Student: The target is an EthD domain-containing protein from Sphingomonadales, and the binder is a nanobody.

Target sequence: MKVMILLKRKAGMSHADFVDHYENSHVVLAHRYLGHLFVDYRRNYPLPVLEQVGEEPNPAVADSPFDAITEIWLEDHAAWLEMQRIIADPVIGKIFMDDEEHFLDRPSLRIFPCHEVHSQAERAS

Starting nanobody: QVQLVESGGGLVQTGDSLRLSCAASGRTSSIGIMGWFRQAPGKERELVAAINWFTGSTYYADFAKGRFTISRDNAKNMLYLRMSSLKPEDTAVYYCAAGGGSKPTTNPRYYHYWGQGTQVTVSS

The two are predicted to dock like this:
């Protein structure tokens, strides 16, 4: 089971400072309290937006709506429910909320549990 | 971003013990799990043991339980595998691996960084 999280940086924060806080503070908290559920955990920081492949980045679209796209793989739906239970704990939830206030625009946070579909290479003959 | 270098492989006799080491360097904040895989000639790469990099919680394949011990030293960014009661069947190239999650998985696709491997040969 895959979970996608879309994140926008806190107003007035540089993208570089956003990345630094995410990788050095928030990721540490995620591993401490949730990492035992994560089959994989990836943070993707979008590069300059292209309108078409092979073109130079367009400055008019360089203001991406999100600063990070995070991917989490969980073993199953039970792991997803357990993740939610851990975050709902008043003590742990406050730890995450307080850290998020340092670097996120929290109202714009979007969390998508996903059905992941894989292409089958052997069907290419 | 993360480099892994194994050491400690070699030729040993059945019943011997051997300790493998793996040094991690680079952006080690990306590491959530570390583990050892092995690959014998003509066989698929298989998980031997894994350790949650943050909690120290361990996982062992059935063939390793009771004989192998995985451990870590976070201050030195070192991973270890102590192998005891070695058998000819343990002959393989042993790989250090690291991934971004912390849940052990036997699927190599979730381990993004790999060492070059160290040969372990167990003679009868």
């Amino acid at each position: 089971m895959k979970v996608m999280i879309l994140l926008k940086r806190k107003a007035g924060m540089s993208h570089a400072d956003f990345v630094d806080h995410y990788e050095n503070s928030h990721v540490v908290l995620a591993h401490r309290y949730l990492g035992h559920l994560f089959v994989d955990y990836r943070r993707n920081y979008p590069l300059p937006v292209l309108e078409q492949v092979g073109e130079e980045p367009n400055p008019a679209v360089a203001d991406s709506p999100f600063d990070a796209i995070t991917e989490i793989w969980l073993e199953d739906h039970a792991a997803w429910l357990e993740m939610q239970r851990i975050i709902a704990d008043p003590v742990i939830g406050k730890i995450f909320m307080d850290d998020e206030e340092h670097f996120l625009d929290r109202p714009s946070l979007r969390i998508f549990p996903c059905h992941e579909v894989h292409s089958q290479a052997e069907r290419a003959s | 971003q993360v480099q892994l270098v194994e050491s400690g492989g070699g030729l040993v006799q059945t019943g011997d013990s051997l300790r493998l080491s793996c040094a991690a360097s680079g952006r080690t904040s990306s590491i959530g799990i570390m583990g050892w895989f092995r690959q014998a000639p003509g066989k698929e790469r298989e998980l031997v043991a894994a350790i949650n990099w943050f909690t120290g919680s361990t996982y062992y394949a059935d063939f390793a339980k009771g004989r192998f011990t995985i451990s870590r030293d976070n201050a030195k960014n070192m991973l270890y595998l102590r192998m005891s009661s070695l058998k000819p069947e343990d002959t393989a190239v042993y790989y250090c691996a690291a991934g971004g999650g912390s849940k052990p998985t036997t699927n190599p696709r979730y381990y993004h960084y790999w060492g070059q491997g160290t040969q372990v040969t167990v003679s009868s």

Where do they meet?

Tutor: The target's site spans helical residues E23, V27, V28, H31, R32 and G35 to L37, a strand from V39 to R43, and loop residues F38 and E75. Numbering is sequential along each chain, without an antibody scheme. Every structure and binding outcome we discuss is a computed prediction, not a measurement.

Student: In the binder's CDR3, G100 grazes target H31, D40 and Y41, while Y110 rests against target V39, D40 and W73. Is G100->V + Y110->F a tighter or a looser binder than the start?

Tutor: Much looser, by prediction, so the start remains the parent sequence. No reliable binding pose emerges. Valine may crowd the target's strand, or the tyrosine hydroxyl may matter; this pair cannot separate the two.

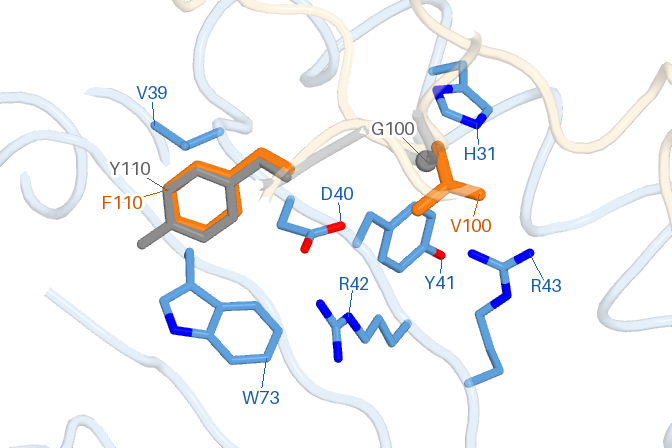
G100->V + Y110->F near target H31, V39 to R43 and W73, with old side chains gray, new ones orange and target residues blue. In every panel, a dashed line is a polar contact in that particular model; some don't hold up in repeat predictions, and the text doesn't count them.

Student: In CDR1, S29 brushes target E23 and V27, and I31 brushes target H31. With S29->G + I31->V, should we expect the binder to improve?

Tutor: No, expect no meaningful change, and the parent sequence stays. G29 still skims target V27, and V31 has no lasting contact. Both old side chains probably contribute little in this design.

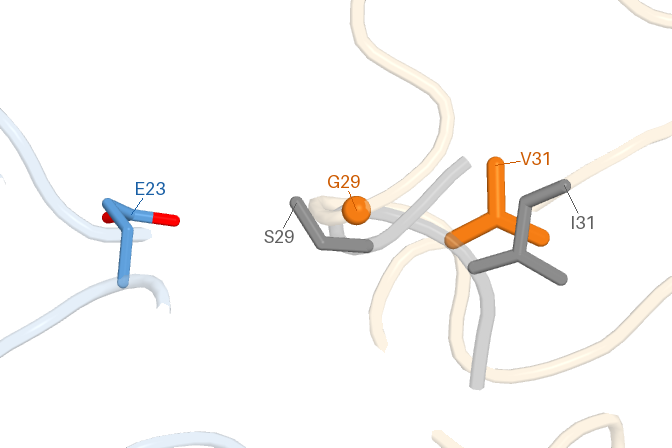
S29->G + I31->V, shown with target E23.

Student: S102 in CDR3 hydrogen-bonds to target H31, lies against G35 and makes backbone-to-backbone hydrogen bonds with G35 and F38. Binder Y110 covers target V39, D40 and W73. Should I prioritize S102->E + Y110->G?

Tutor: No, deprioritize it; predicted binding falls steeply, and the candidate has no dependable placement. Glutamate may be too long for serine's niche, while glycine removes the ring that covers the strand.

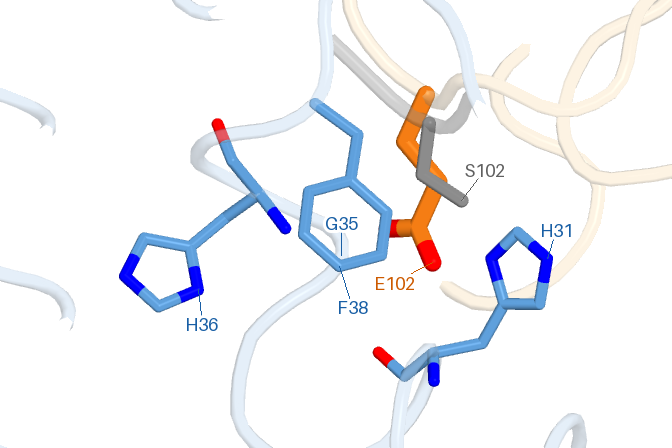
S102->E beside target H31, G35, H36 and F38.

Student: Binder S29 lightly touches target E23 and V27, and binder S102 bonds to target H31, G35 and F38. So if I introduce S29->D + S102->T, does binding go down?

Tutor: Yes, it drops in the prediction, leaving the pose uncertain. Threonine keeps a hydroxyl but adds a methyl that may not fit, and aspartate could repel target E23.

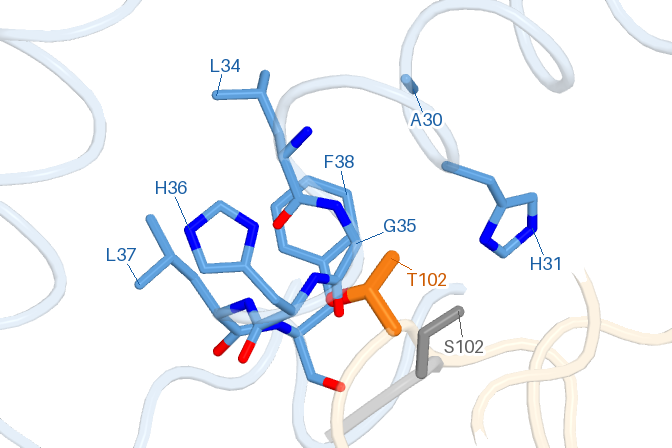
S102->T overlaid on the parent sequence's pose, near target H31 and L34 to F38.

Student: S102->A + Y110->F removes hydroxyls from the serine bonded to target H31 and the ring against target V39, D40 and W73. Does that favour or disfavour binding?

Tutor: It disfavours predicted binding, and no clear pose forms. Either hydroxyl could matter. The earlier candidate containing Y110->F fares worse, suggesting that G100->V costs more than S102->A.

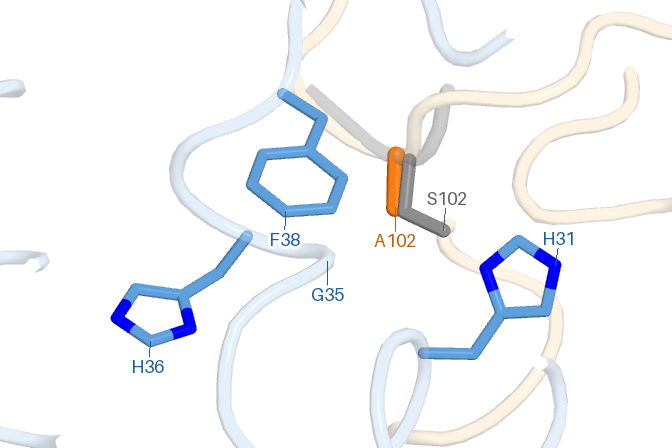
S102->A with target H31, G35, H36 and F38.

Student: F54 in CDR2 sits against target V28 and H31, while N107 in CDR3 has no regular partner on the target. Is F54->Y + N107->D an upgrade?

Tutor: Yes, a predicted upgrade, and it becomes the parent sequence. Y54 keeps the same packing, as a similar aromatic ring might, and D107 makes no persistent contact. The contacts do not explain the gain.

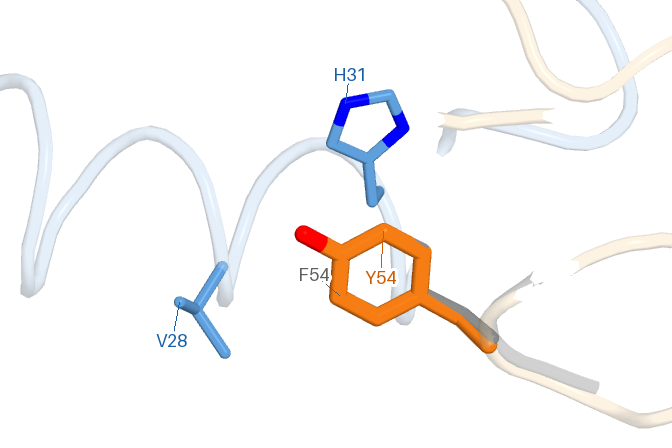
F54->Y beside target V28 and H31.

Student: Neither I33 in CDR1 nor T55 in CDR2 consistently touches the target. Relative to the parent sequence, is I33->V + T55->V tighter or looser?

Tutor: Tighter, as modelled, and both replacements carry forward. V55 just reaches target R32, while V33 stays off the interface. Valine may suit the hydrocarbon stem of that arginine, but the contact is faint and neither replacement is isolated.

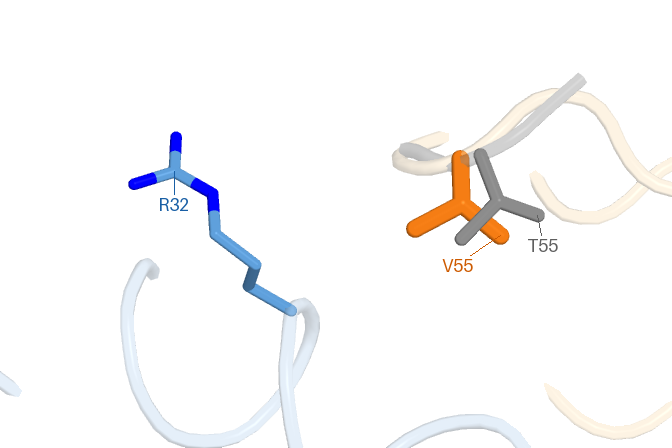
T55->V beside target R32.

Student: Binder G100 skims target H31, D40 and Y41, and R109 in CDR3 now leans on target S125. If we introduce G100->P + R109->F, should we expect improvement?

Tutor: No, expect a large decline, without a trustworthy pose. Proline restricts the backbone and removes its amide hydrogen, which could distort CDR3. Exchanging a charged arginine for a nonpolar ring may also contribute.

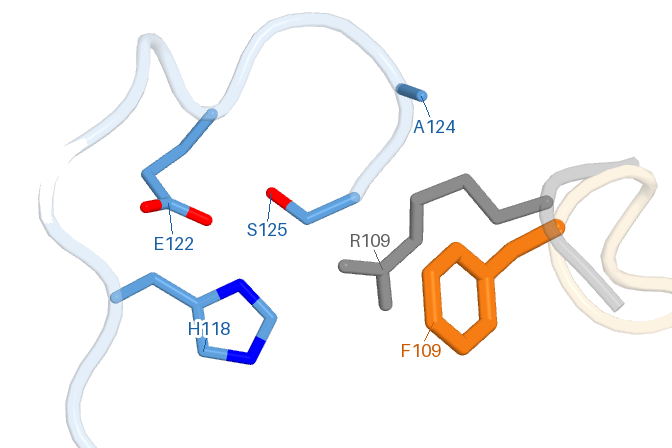
R109->F overlaid on the parent sequence's pose, near target H118, E122, A124 and S125.

Student: Binder I31 now lacks a stable contact, and binder Y54 lies against target V28 and H31. Should I prioritize I31->R + Y54->F?

Tutor: Yes, prioritize it; computed binding rises, making this the parent sequence. The restored F54 keeps that packing. R31 has no steady partner, but binder S29 gains packing against target V27 and a backbone hydrogen bond to target H31. Perhaps arginine shifts CDR1 indirectly, although the reversion could also be responsible.

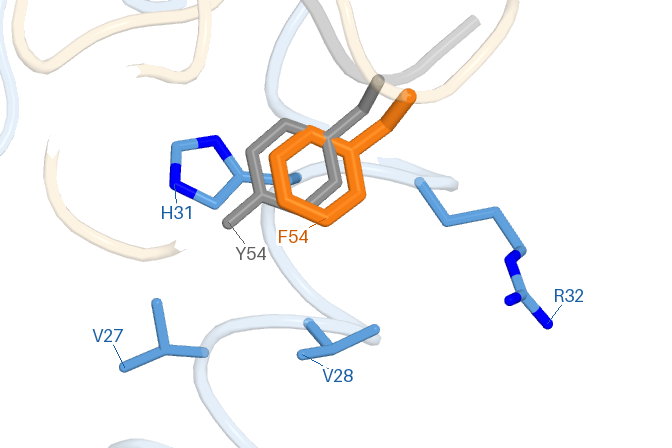
Y54->F among target V27, V28, H31 and R32.

Student: Binder G100 still grazes target H31, D40 and Y41, and binder Y110 rests on target V39 and D40. So with G100->Q + Y110->H, does binding go down?

Tutor: Yes, predicted binding drops sharply. Q100 additionally brushes target R42 and R43. H110 keeps the packing, adds target W73 and hydrogen-bonds to D40. Binder H112 gains a hydrogen bond to target R42 but loses its packing on D40. Extra contacts need not mean a better fit: glutamine's bulk may disturb how the loop sits.

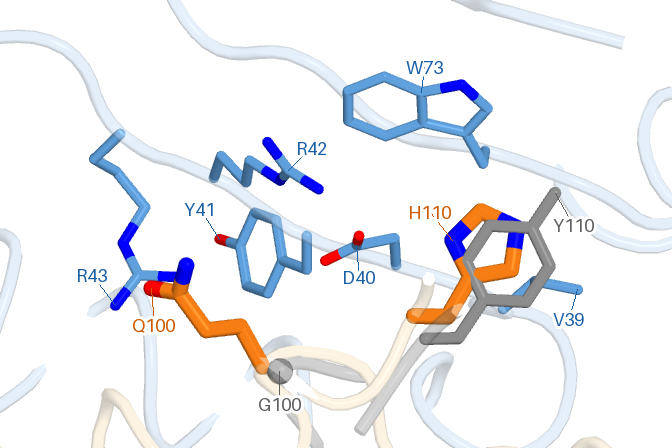
G100->Q + Y110->H along target V39 to R43 and W73.

Student: N52 in CDR2 just reaches target H36, and binder Y110 covers target V39 and D40. Comment on whether N52->S + Y110->P favours or disfavours binding.

Tutor: It strongly disfavours binding in the prediction, with no settled pose. Proline removes the aromatic surface and constrains the backbone, a plausible cause, though shortening N52 could matter too.

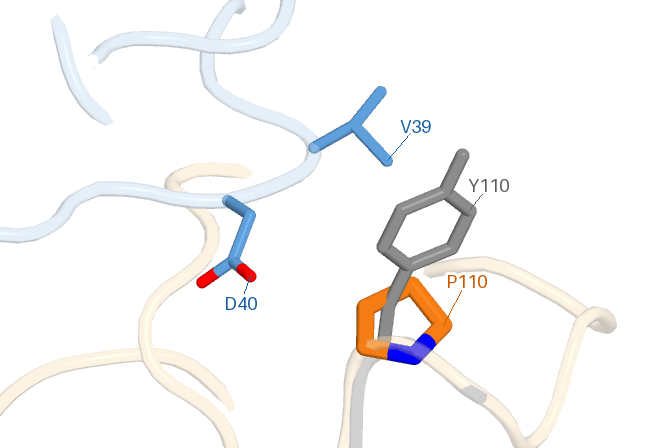
Y110->P overlaid on the parent sequence's pose, beside target V39 and D40.

Student: Binder V33 has no lasting contact, while H112 in CDR3 presses against target D40 and hydrogen-bonds to it. Is V33->T + H112->N an upgrade?

Tutor: No, a large predicted downgrade, and the binder cannot be placed reliably. Asparagine can donate hydrogen bonds but may lack histidine's reach and packing surface. A polar threonine might also unsettle CDR1.

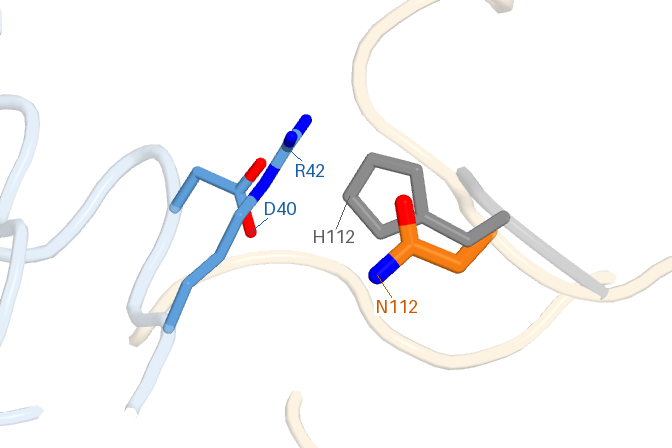
H112->N overlaid on the parent sequence's pose, near target D40 and R42.

Student: Binder G100 and G101 both lightly touch target H31, D40 and Y41, with G101 also skimming G35, F38 and V39. Is G100->H + G101->L tighter or looser than the parent sequence?

Tutor: Far looser, as computed, with no convincing pose. Light contact need not mean spare room. These glycines probably let CDR3 lie close to the strand, where large side chains would collide.

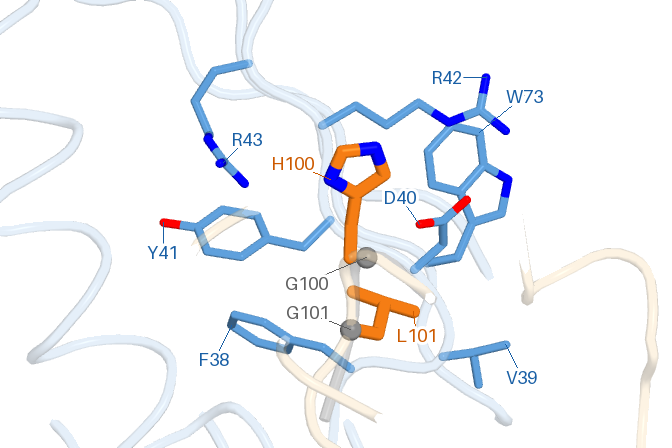
G100->H + G101->L overlaid on the parent sequence's pose, along target F38 to R43 and W73.

Student: G32 in CDR1 grazes target H31, and binder G101 skims target H31, G35 and F38 to Y41. Should we expect G32->Y + G101->L to improve the binder?

Tutor: No, expect a steep decline and an unresolved pose. Both candidates with L101 fare badly, which fits crowding there, but each also replaces another glycine with something bulky.

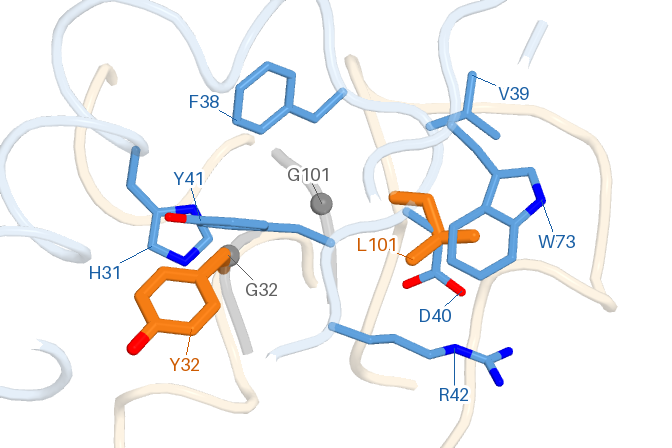
G32->Y + G101->L overlaid on the parent sequence's pose, near target H31, F38 to R42 and W73.

Student: Binder S29 now hydrogen-bonds to target E23, rests on V27 and has backbone hydrogen bonds to H31 and R43. Binder F54 lies against target V28 and H31. Should I prioritize S29->I + F54->S?

Tutor: No, deprioritize it; modelled binding falls a long way, and no pose is credible. Isoleucine's side chain cannot hydrogen-bond, and serine cannot supply a ring's broad surface, so both holds on the helix probably suffer.

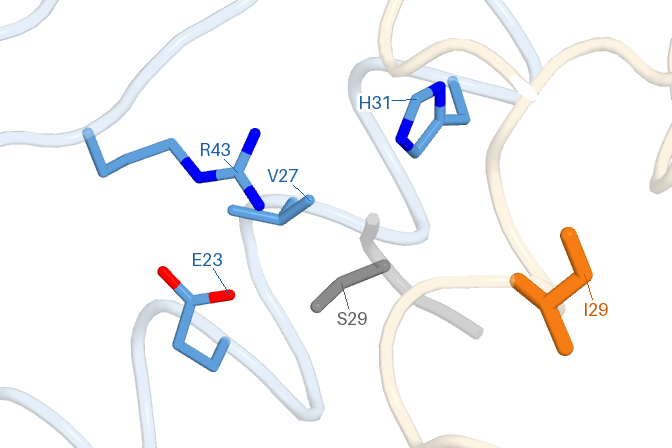
S29->I overlaid on the parent sequence's pose, among target E23, V27, H31 and R43.

Student: Binder N52 brushes target H36, and binder G100 brushes target H31, D40 and Y41. So if I introduce N52->Y + G100->S, does binding go down?

Tutor: Yes, it is predicted to drop heavily, leaving the placement unclear. Even serine may be too much at position 100 if the loop needs glycine's backbone freedom. Alternatively, tyrosine may crowd target H36.

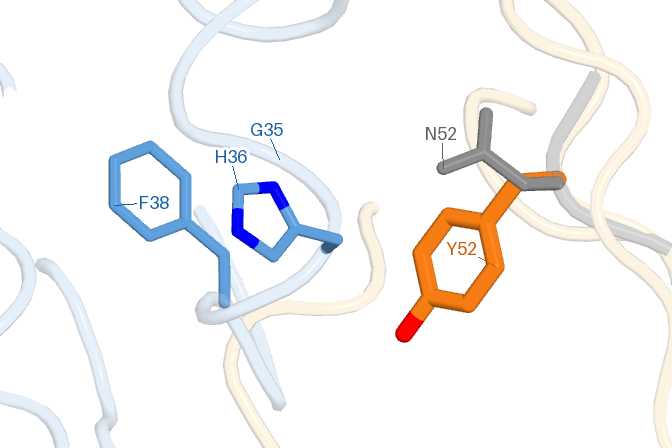
N52->Y overlaid on the parent sequence's pose, near target G35, H36 and F38.

Student: Binder V55 now rests against target R32, and binder S102 keeps its bonds to target H31, G35 and F38. Does V55->T + S102->V favour or disfavour binding?

Tutor: It greatly disfavours predicted binding. T55 only grazes target R32. V102 meets target H36 and retains the F38 backbone bond, but loses the bonds to H31 and G35. Binder K103 also loses its backbone bond to target G35 and its packing on H36 and L37. Branched, nonpolar valine seems to displace this stretch of CDR3, though T55 may share the blame.

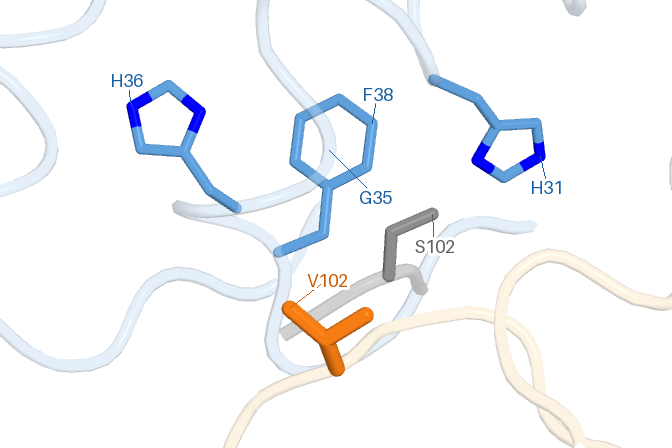
S102->V beside target H31, G35, H36 and F38.

Student: Which design comes out best overall?

Tutor: The one carrying I31->R + I33->V + T55->V + N107->D, with position 54 back at phenylalanine. It is predicted to bind far better than the start, with moderate confidence in its interface.

Its sequence is: QVQLVESGGGLVQTGDSLRLSCAASGRTSSRGVMGWFRQAPGKERELVAAINWFVGSTYYADFAKGRFTISRDNAKNMLYLRMSSLKPEDTAVYYCAAGGGSKPTTDPRYYHYWGQGTQVTVSS

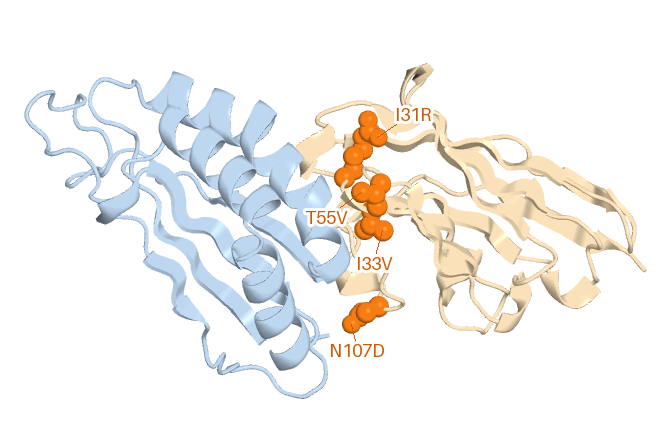
The final complex, with the target pale blue, the binder pale orange and side chains that differ from the start as orange spheres.

Student: What does this target want from a binder?

Tutor: The predictions favour a CDR3 lying close along target G35 to D40. Binder S102 and K103 pair their backbones with target G35 and F38. The small, polar serine also bonds to target H31, while the long, positive lysine packs along target H36 to V39 and forms a salt bridge with E75. Binder Y110 supplies a ring over target V39 and D40, and binder H112 a hydrogen-bonding ring at that same aspartate.

Along the target's helix, they favour a small hydrogen-bonding residue at binder position 29 for E23, an aromatic at 54 for V28 and H31, and possibly valine at 55 for R32.

They argue against replacing the binder's glycines at 100 and 101, enlarging or branching S102, or stripping the rings from 54, 110 and 112. Because the replacements come in pairs, these individual preferences remain inferences. Every predicted gain comes from conservative or peripheral replacements that leave the central CDR3 residues intact.